Binder mutations against an Arcobacteraceae CGNR zinc finger protein

The target is a CGNR zinc finger domain-containing protein from Arcobacteraceae, or possibly one domain of it.

Target sequence: MSKLDEDRYYLELVEYRDLIKNSFFDYIKDKKTMEKLVEKTNNIFLEAKVYPSLKIKEENYFFEYEIKEEKCNKLLVTIAIELMNLLKSKDIQYIKRCNNHTCSLLFIDTSKNHSRRWCSMETCGNRKKASRFSKKQKEILS

Starting minibinder: DRRFRRIALLLAALALFASPAALAEEGRFERNPDGSYFIALEFVDPPPEEARRGFRELREEVDRQ

Backbone model:
């Protein structure tokens, strides 16, 4: 990949990330639908020639998205697909902002009693999260 | 779990390519026994050189697939 292409791809990701940020904050504020984000996401799919693909693996059929454009920002497309899955899942409706107005954290809690489950800065900021972390995370990360 | 790994890629991008393991290490990702979950989304602006390095690493990982 040329240096010029790498710089362009990076900046495209930054632009898309900023659009996601603004769309999520607008949605939290007044439940505004994310029309600009949807439009941009669809344009990413069009430019990369993203197609649904029916595949066979070990005698099973499954569906996935295939990127047909050889020279494209594959990371951007992959992120757009994951964003689409999040929006489609409807879990985005549970997105909330931390109640502390000096905190910029957003969170999604899909549990039944989510009000107790979201982390406050006091709990996270004072906790030594990595102190005896190794046993469980070793299994997850390996 | 494959779904949570894919969400971690999105979370990394929102944090301008901070490591997904670092995000999970800070308790930003929690899975309940009933299949429900909690994720924290943070929009971080690291120094540009750091962000570009993280971008390159994730891009190379995606390109290998």
């Amino acid at each position: 990949m040329s240096k010029l292409d790498e710089d362009r791809y990076y900046l495209e990701l930054v632009e898309y990330r900023d659009l996601i940020k603004n769309s999520f904050f607008d949605y939290i504020k007044d439940k505004k639908t994310m029309e600009k984000l949807v439009e941009k996401t669809n344009n990413i799919f069009l430019e990369a020639k993203v197609y649904p693909s029916l595949k066979i693996k070990e005698e099973n059929y499954f569906f996935e998205y295939e990127i047909k454009e050889e020279k494209c920002n594959k990371l951007l497309v992959t992120i757009a697909i994951e964003l689409m899955n999040l929006l489609k899942s409807k879990d985005i409706q549970y997105i909330k902002r931390c109640n502390n107005h000096t905190c910029s954290l957003l969170f999604i809690d899909t549990s039944k009693n989510h009000s107790r489950r979201w982390c406050s800065m006091e709990t996270c900021g004072n906790r030594k999260k990595a102190s005896r972390f190794s046993k469980k995370q070793k299994e997850i990360l390996s | 779990d494959r779904r949570f790994r894919r969400i971690a890629l999105l979370l990394a991008a929102l944090a301008l390519f901070a490591s997904p393991a670092a995000l999970a290490e800070e308790g930003r990702f929690e899975r309940n026994p009933d299949g429900s979950y909690f994720i924290a989304l943070e929009f971080v602006d690291p120094p540009p050189e750091e962000a570009r390095r993280g971008f390159r690493e994730l891009r190379e990982e995606v390109d290998r697939q």

All structures and changes in binding are computed predictions, not laboratory measurements.

The first variant of the binder, Phe55→Tyr + Asp63→Tyr, ranks about level with the starting design, which remains the reference. In the third helix, Tyr55 keeps phenylalanine's packing against target Tyr10, Leu13 and Leu75 but loses Tyr9. Tyr63 rests on target Met1 and Lys74, which aspartate only grazed, while binder Val62 leaves Lys74. These changes may cancel out.

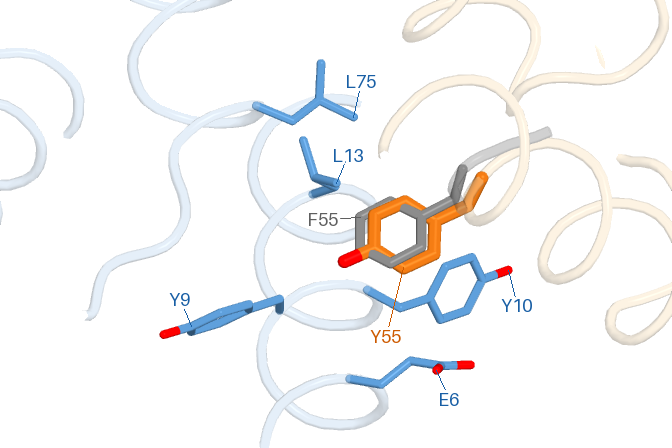
Phe55→Tyr, with the old side chain gray, the new one orange, and target residues including Tyr10, Leu13 and Leu75 blue. Dashes in these pictures mark polar contacts in a single prediction; the discussion ignores those that don't recur across predictions.

Ser36→Asn + Tyr37→Gln ranks far worse. In the binder's second strand, Tyr37 packs against target Asp91 and Thr110, hydrogen-bonds to Asp91 and pairs backbones with Thr110. Glutamine retains only a bond from its backbone to Thr110, and the binder shifts. A new bond from Asn36 to the Thr110 backbone apparently cannot compensate.

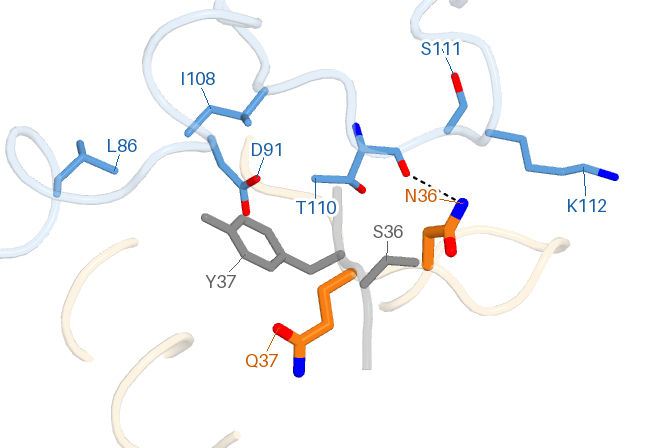
Ser36→Asn + Tyr37→Gln near target Asp91, Thr110 and Ser111.

Leu14→Pro + Arg52→Lys is expected to reduce affinity. Proline gives up leucine's backbone hydrogen bond to target Arg17 and its packing against Ile20, and may distort the first helix. Lys52 preserves the salt bridge to target Asp7 but sits near the like charge of Lys3, and the binder moves.

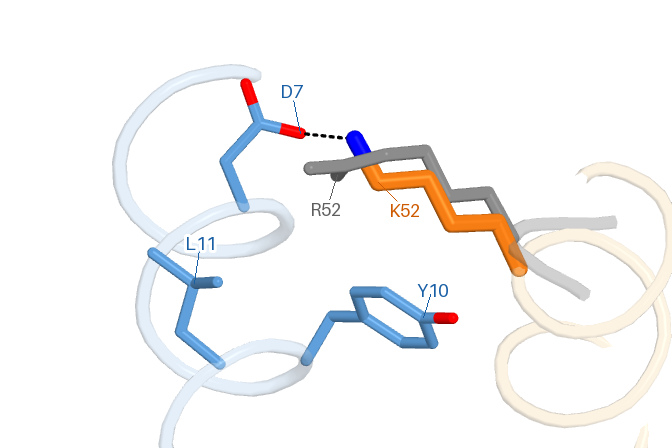
Arg52→Lys beside target Asp7, Tyr10 and Leu11.

Glu26→Gly + Leu41→Phe leaves the ranking essentially unchanged. Phenylalanine reproduces leucine's contacts with target Phe24 and Leu106, backbone pairing included, suggesting room for a larger hydrophobic group. Binder position 26 has little contact either way.

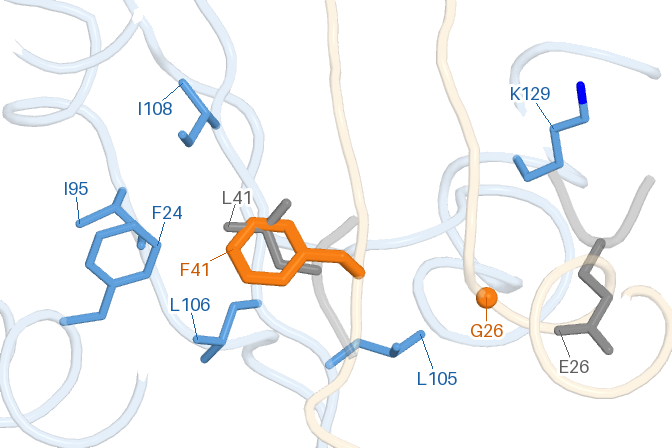
Glu26→Gly + Leu41→Phe with target Phe24, Leu105 and Leu106.

Arg6→Lys + Val62→Gln also roughly ties with the reference. Lys6 touches target Glu82 without arginine's salt bridge, while Gln62 adds hydrogen bonds to target Thr78 and the Leu75 backbone. The binder repositions, and the gain may offset the loss.

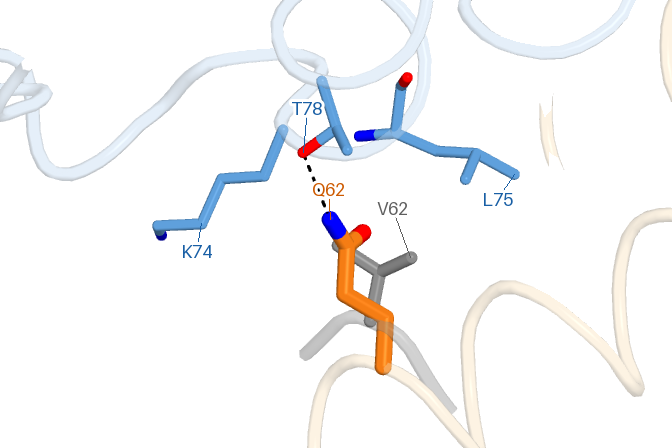
Val62→Gln beside target Lys74, Leu75 and Thr78.

Arg6→Trp + Leu9→Val is inferior by the score. Tryptophan lies against target Glu82 and Leu86 but cannot form a salt bridge, and the shorter valine loses leucine's contact with target Thr78. Either loss could matter.

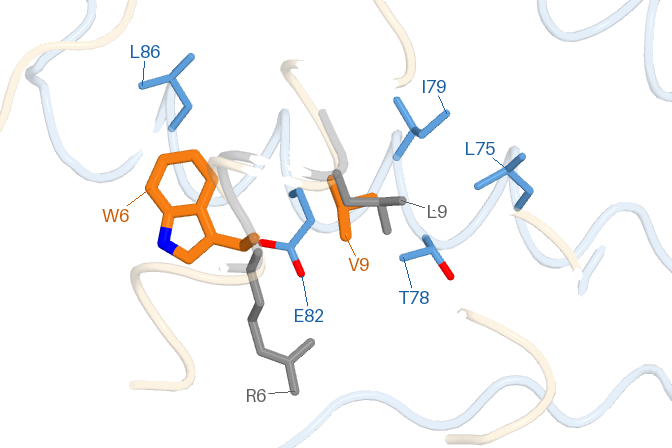
Arg6→Trp + Leu9→Val near target Thr78, Glu82 and Leu86.

With Arg5→Leu + Tyr37→Ser, the design is less likely to bind, by the model. Neither residue at position 5 makes lasting contact. Ser37 maintains the backbone bonds to target Thr110 but lacks tyrosine's packing and its bond to Asp91, so the side chain itself probably contributes.

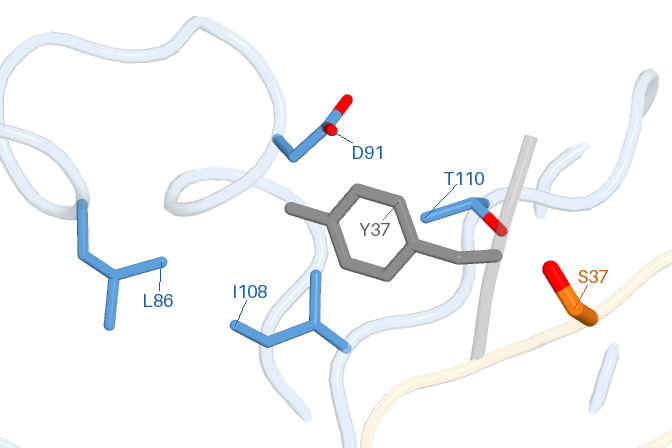
Tyr37→Ser with target Asp91, Ile108 and Thr110.

Leu9→His + Phe43→Gln ranks far below the reference. Leu9 ordinarily meets target Thr78, and Phe43 nestles among target Arg17, Lys21, Phe25 and Leu106. The variant cannot be placed reliably, so it is only an inference that polar side chains suit these packing sites poorly.

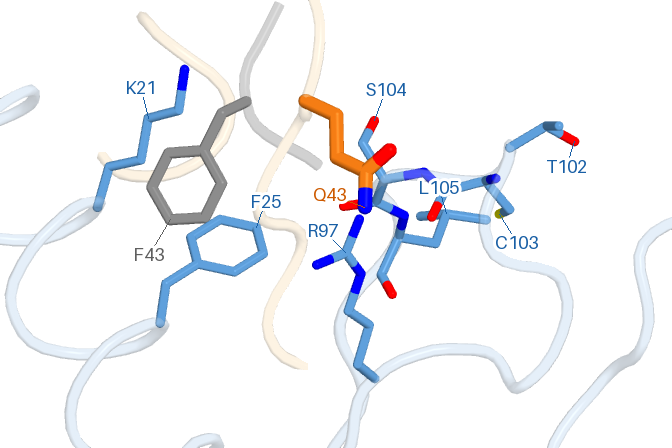
Phe43→Gln, overlaid on the reference pose, near target Lys21 and Phe25.

Arg28→Val + Phe43→Tyr is likewise far inferior by the score, and its placement is uncertain. Arg28 merely brushes target Leu105 in the reference, so suspicion falls on position 43, where even an added hydroxyl may be unwelcome. Neither mutation is tested alone.

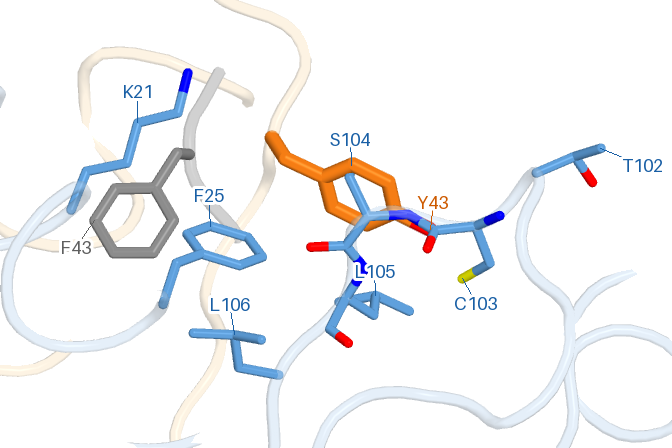
Phe43→Tyr, overlaid on the reference pose, near target Lys21, Phe25 and Leu106.

Leu41→Ile + Phe55→Tyr ranks better and becomes the reference. Both positions keep their target partners: Phe24 and Leu106 for Ile41, and Tyr9, Tyr10, Leu13 and Leu75 for Tyr55. Elsewhere, binder Leu10 gains target Glu82 and binder Phe43 gains target Ile20, while binder Val62 loses its packing. Beta-branched isoleucine may suit the strand, but the contacts do not show which mutation helps.

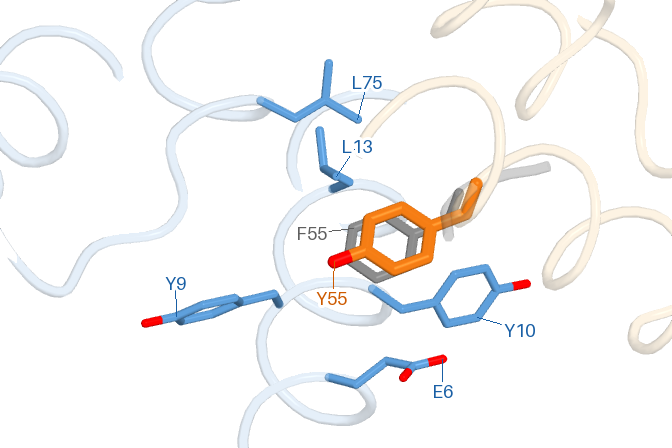
Phe55→Tyr among target Tyr9, Tyr10, Leu13 and Leu75.

Leu14→Tyr + Glu42→Gln is expected to lower affinity relative to this new reference. Tyr14 reaches further than leucine, adding target Leu13, Tyr16 and Ile79, and Gln42 still meets target Leu105. However, binder Leu16 loses target Val14 and Arg17, and binder Ile41 loses target Phe24. The bulky ring may displace useful packing.

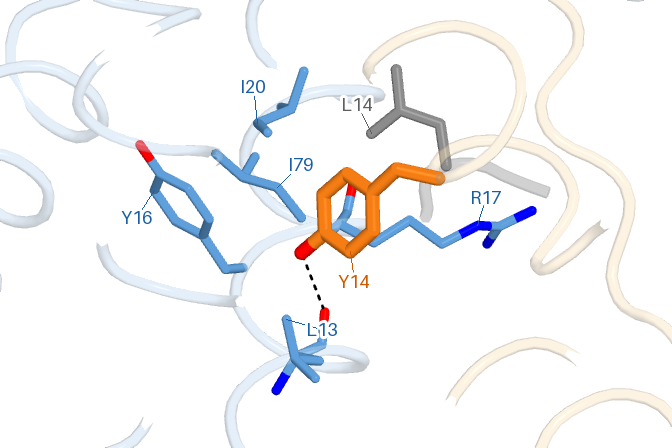
Leu14→Tyr among target Leu13, Tyr16, Arg17, Ile20 and Ile79.

Ser36→Arg + Phe38→Ile ranks worse. Phe38 spans target Phe107, Asp109, Arg116 and Trp118, whereas isoleucine reaches only Phe107 and Arg116. Arg36 adds contact with target Thr110, but binder Tyr37 loses its bond to target Asp91. A broad ring probably covers this surface better.

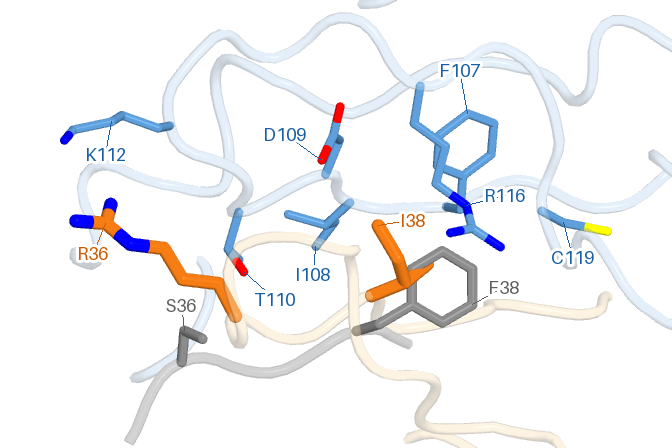
Ser36→Arg + Phe38→Ile near target Phe107, Asp109, Thr110 and Arg116.

By the model, Phe17→Ser + Ser36→Asn makes binding less likely. The small, polar serine abandons phenylalanine's packing against target Tyr10 and Leu13. That loss seems to outweigh the hydrogen bond Asn36 gains to target Thr110.

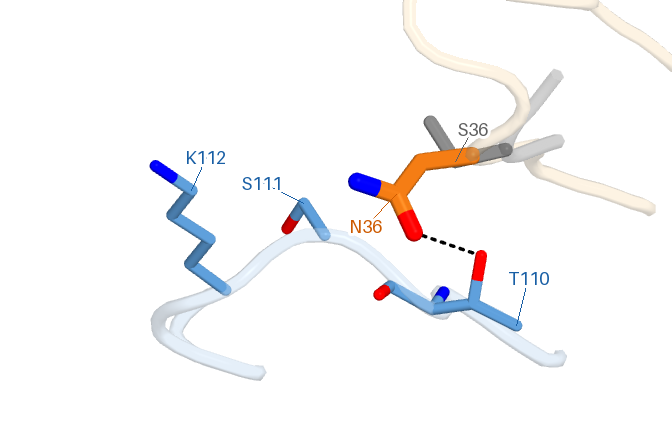
Ser36→Asn beside target Thr110, Ser111 and Lys112.

Arg6→Glu + Glu42→Val falls below the reference. The salt bridge to target Glu82 gives way to neighboring negative charges, making repulsion a plausible cause. Val42 keeps glutamate's contact with target Leu105.

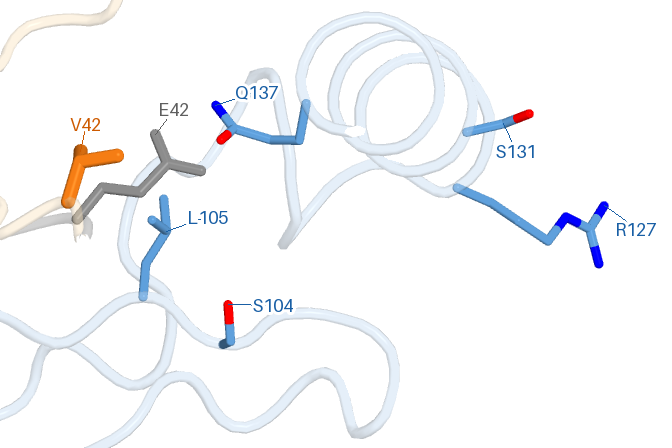
Glu42→Val near target Ser104, Leu105 and Arg127.

Leu16→Asp + Ile41→Leu is inferior by the score. Asp16 forms a salt bridge with target Arg17 but surrenders leucine's packing against Val14 and Arg17. The restored Leu41 keeps target Phe24 and its backbone pairing with Leu106, yet no longer packs against Leu106. Lost nonpolar contact at either site could be responsible.

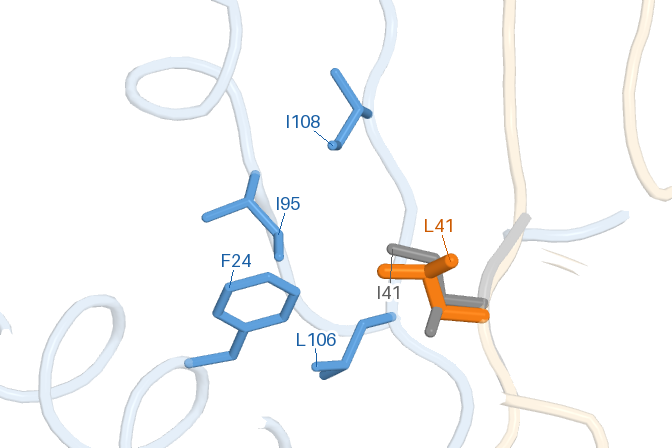
Ile41→Leu among target Phe24, Ile95, Leu106 and Ile108.

Leu10→Gln + Ala40→Leu is expected to reduce affinity sharply. Gln10 keeps target Glu82 and adds Thr78, while position 40 exchanges target Trp118 for Leu105 and Cys119. Binder Arg6 loses packing against target Glu82, binder Leu14 its backbone bond to target Arg17, and binder Leu16 its contact with target Val14. The first helix may therefore sit less well.

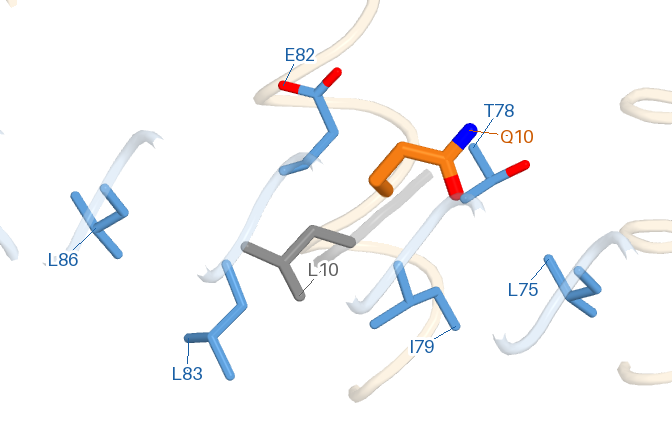
Leu10→Gln near target Thr78, Ile79 and Glu82.

Ala13→Pro + Glu42→Ser ranks far worse and yields no dependable arrangement of the complex. In the reference, Ala13 touches target Ile79 and Glu42 touches target Leu105. Proline lacks the amide hydrogen that helical bonding needs and may disrupt the first helix, though serine could also contribute.

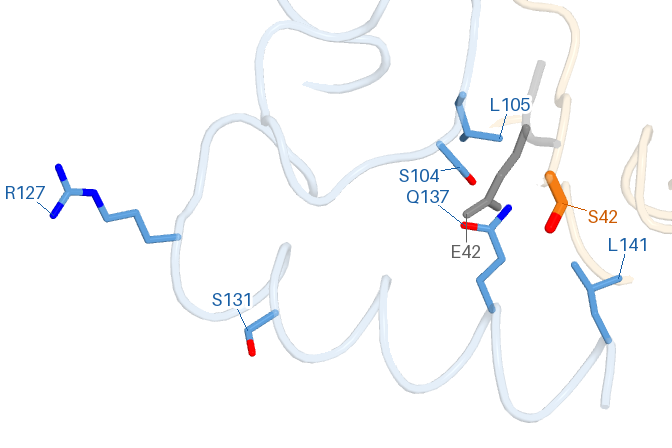
Glu42→Ser with target Ser104, Leu105 and Arg127.

Phe4→Met + Val44→Asp is superior by the score and is kept. Position 4 has no consistent target contact before or after, and Asp44 makes the same backbone hydrogen bond to target Arg17 as valine. A negative charge near that arginine might help, but the contacts do not explain the gain.

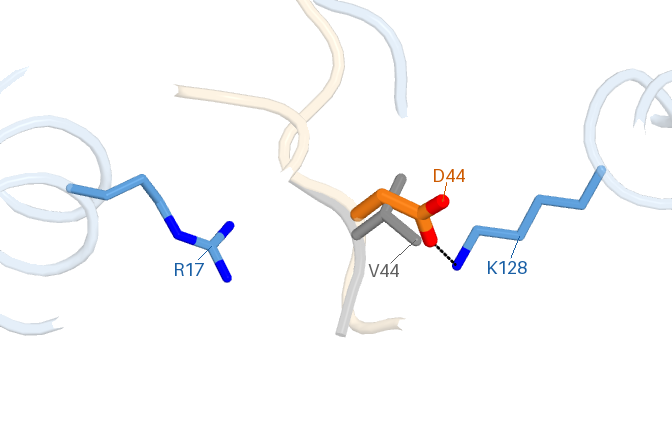
Val44→Asp with target Arg17 and Lys128.

The best design overall carries Phe4→Met + Leu41→Ile + Val44→Asp + Phe55→Tyr. It ranks far better than the start, and its interface is predicted with confidence.

Final sequence: DRRMRRIALLLAALALFASPAALAEEGRFERNPDGSYFIAIEFDDPPPEEARRGYRELREEVDRQ

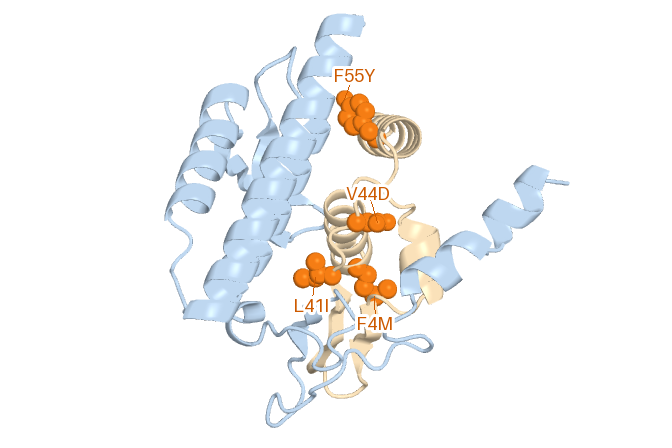
The final complex, with the target pale blue, the binder pale orange, and side chains that differ from the start as orange spheres.

The predictions favor a binder whose second strand pairs with the backbone of target Leu106, Ile108 and Thr110. Along it, they favor Tyr37 bonding to target Asp91, an aromatic residue at 38 over target Phe107, and a hydrophobic residue at 41 against target Phe24. Just beyond, phenylalanine appears preferred at 43, beside target Lys21 and Phe25.

In the first helix and following loop, they favor a positive residue at 6 opposite target Glu82, and nonpolar Leu9, Leu10, Ala13, Leu14, Leu16 and Phe17 against the target's helices. The third helix supplies an aromatic ring at 55 against target Tyr10, Leu13 and Leu75, and arginines at 52, 56 and 59 facing target Glu6 and Asp7. Ile41 with Tyr55, and Met4 with Asp44, are supported only as pairs.

The predictions disfavor proline in the first helix, negative charge at 6 or 16, extra bulk at 14, added polarity at 43, removal of the rings at 17, 37 or 38, and Gln10 combined with Leu40. Since every variant carries paired mutations, each single-position preference is an inference. New polar contacts repeatedly fail to raise the ranking when existing packing is lost along the way.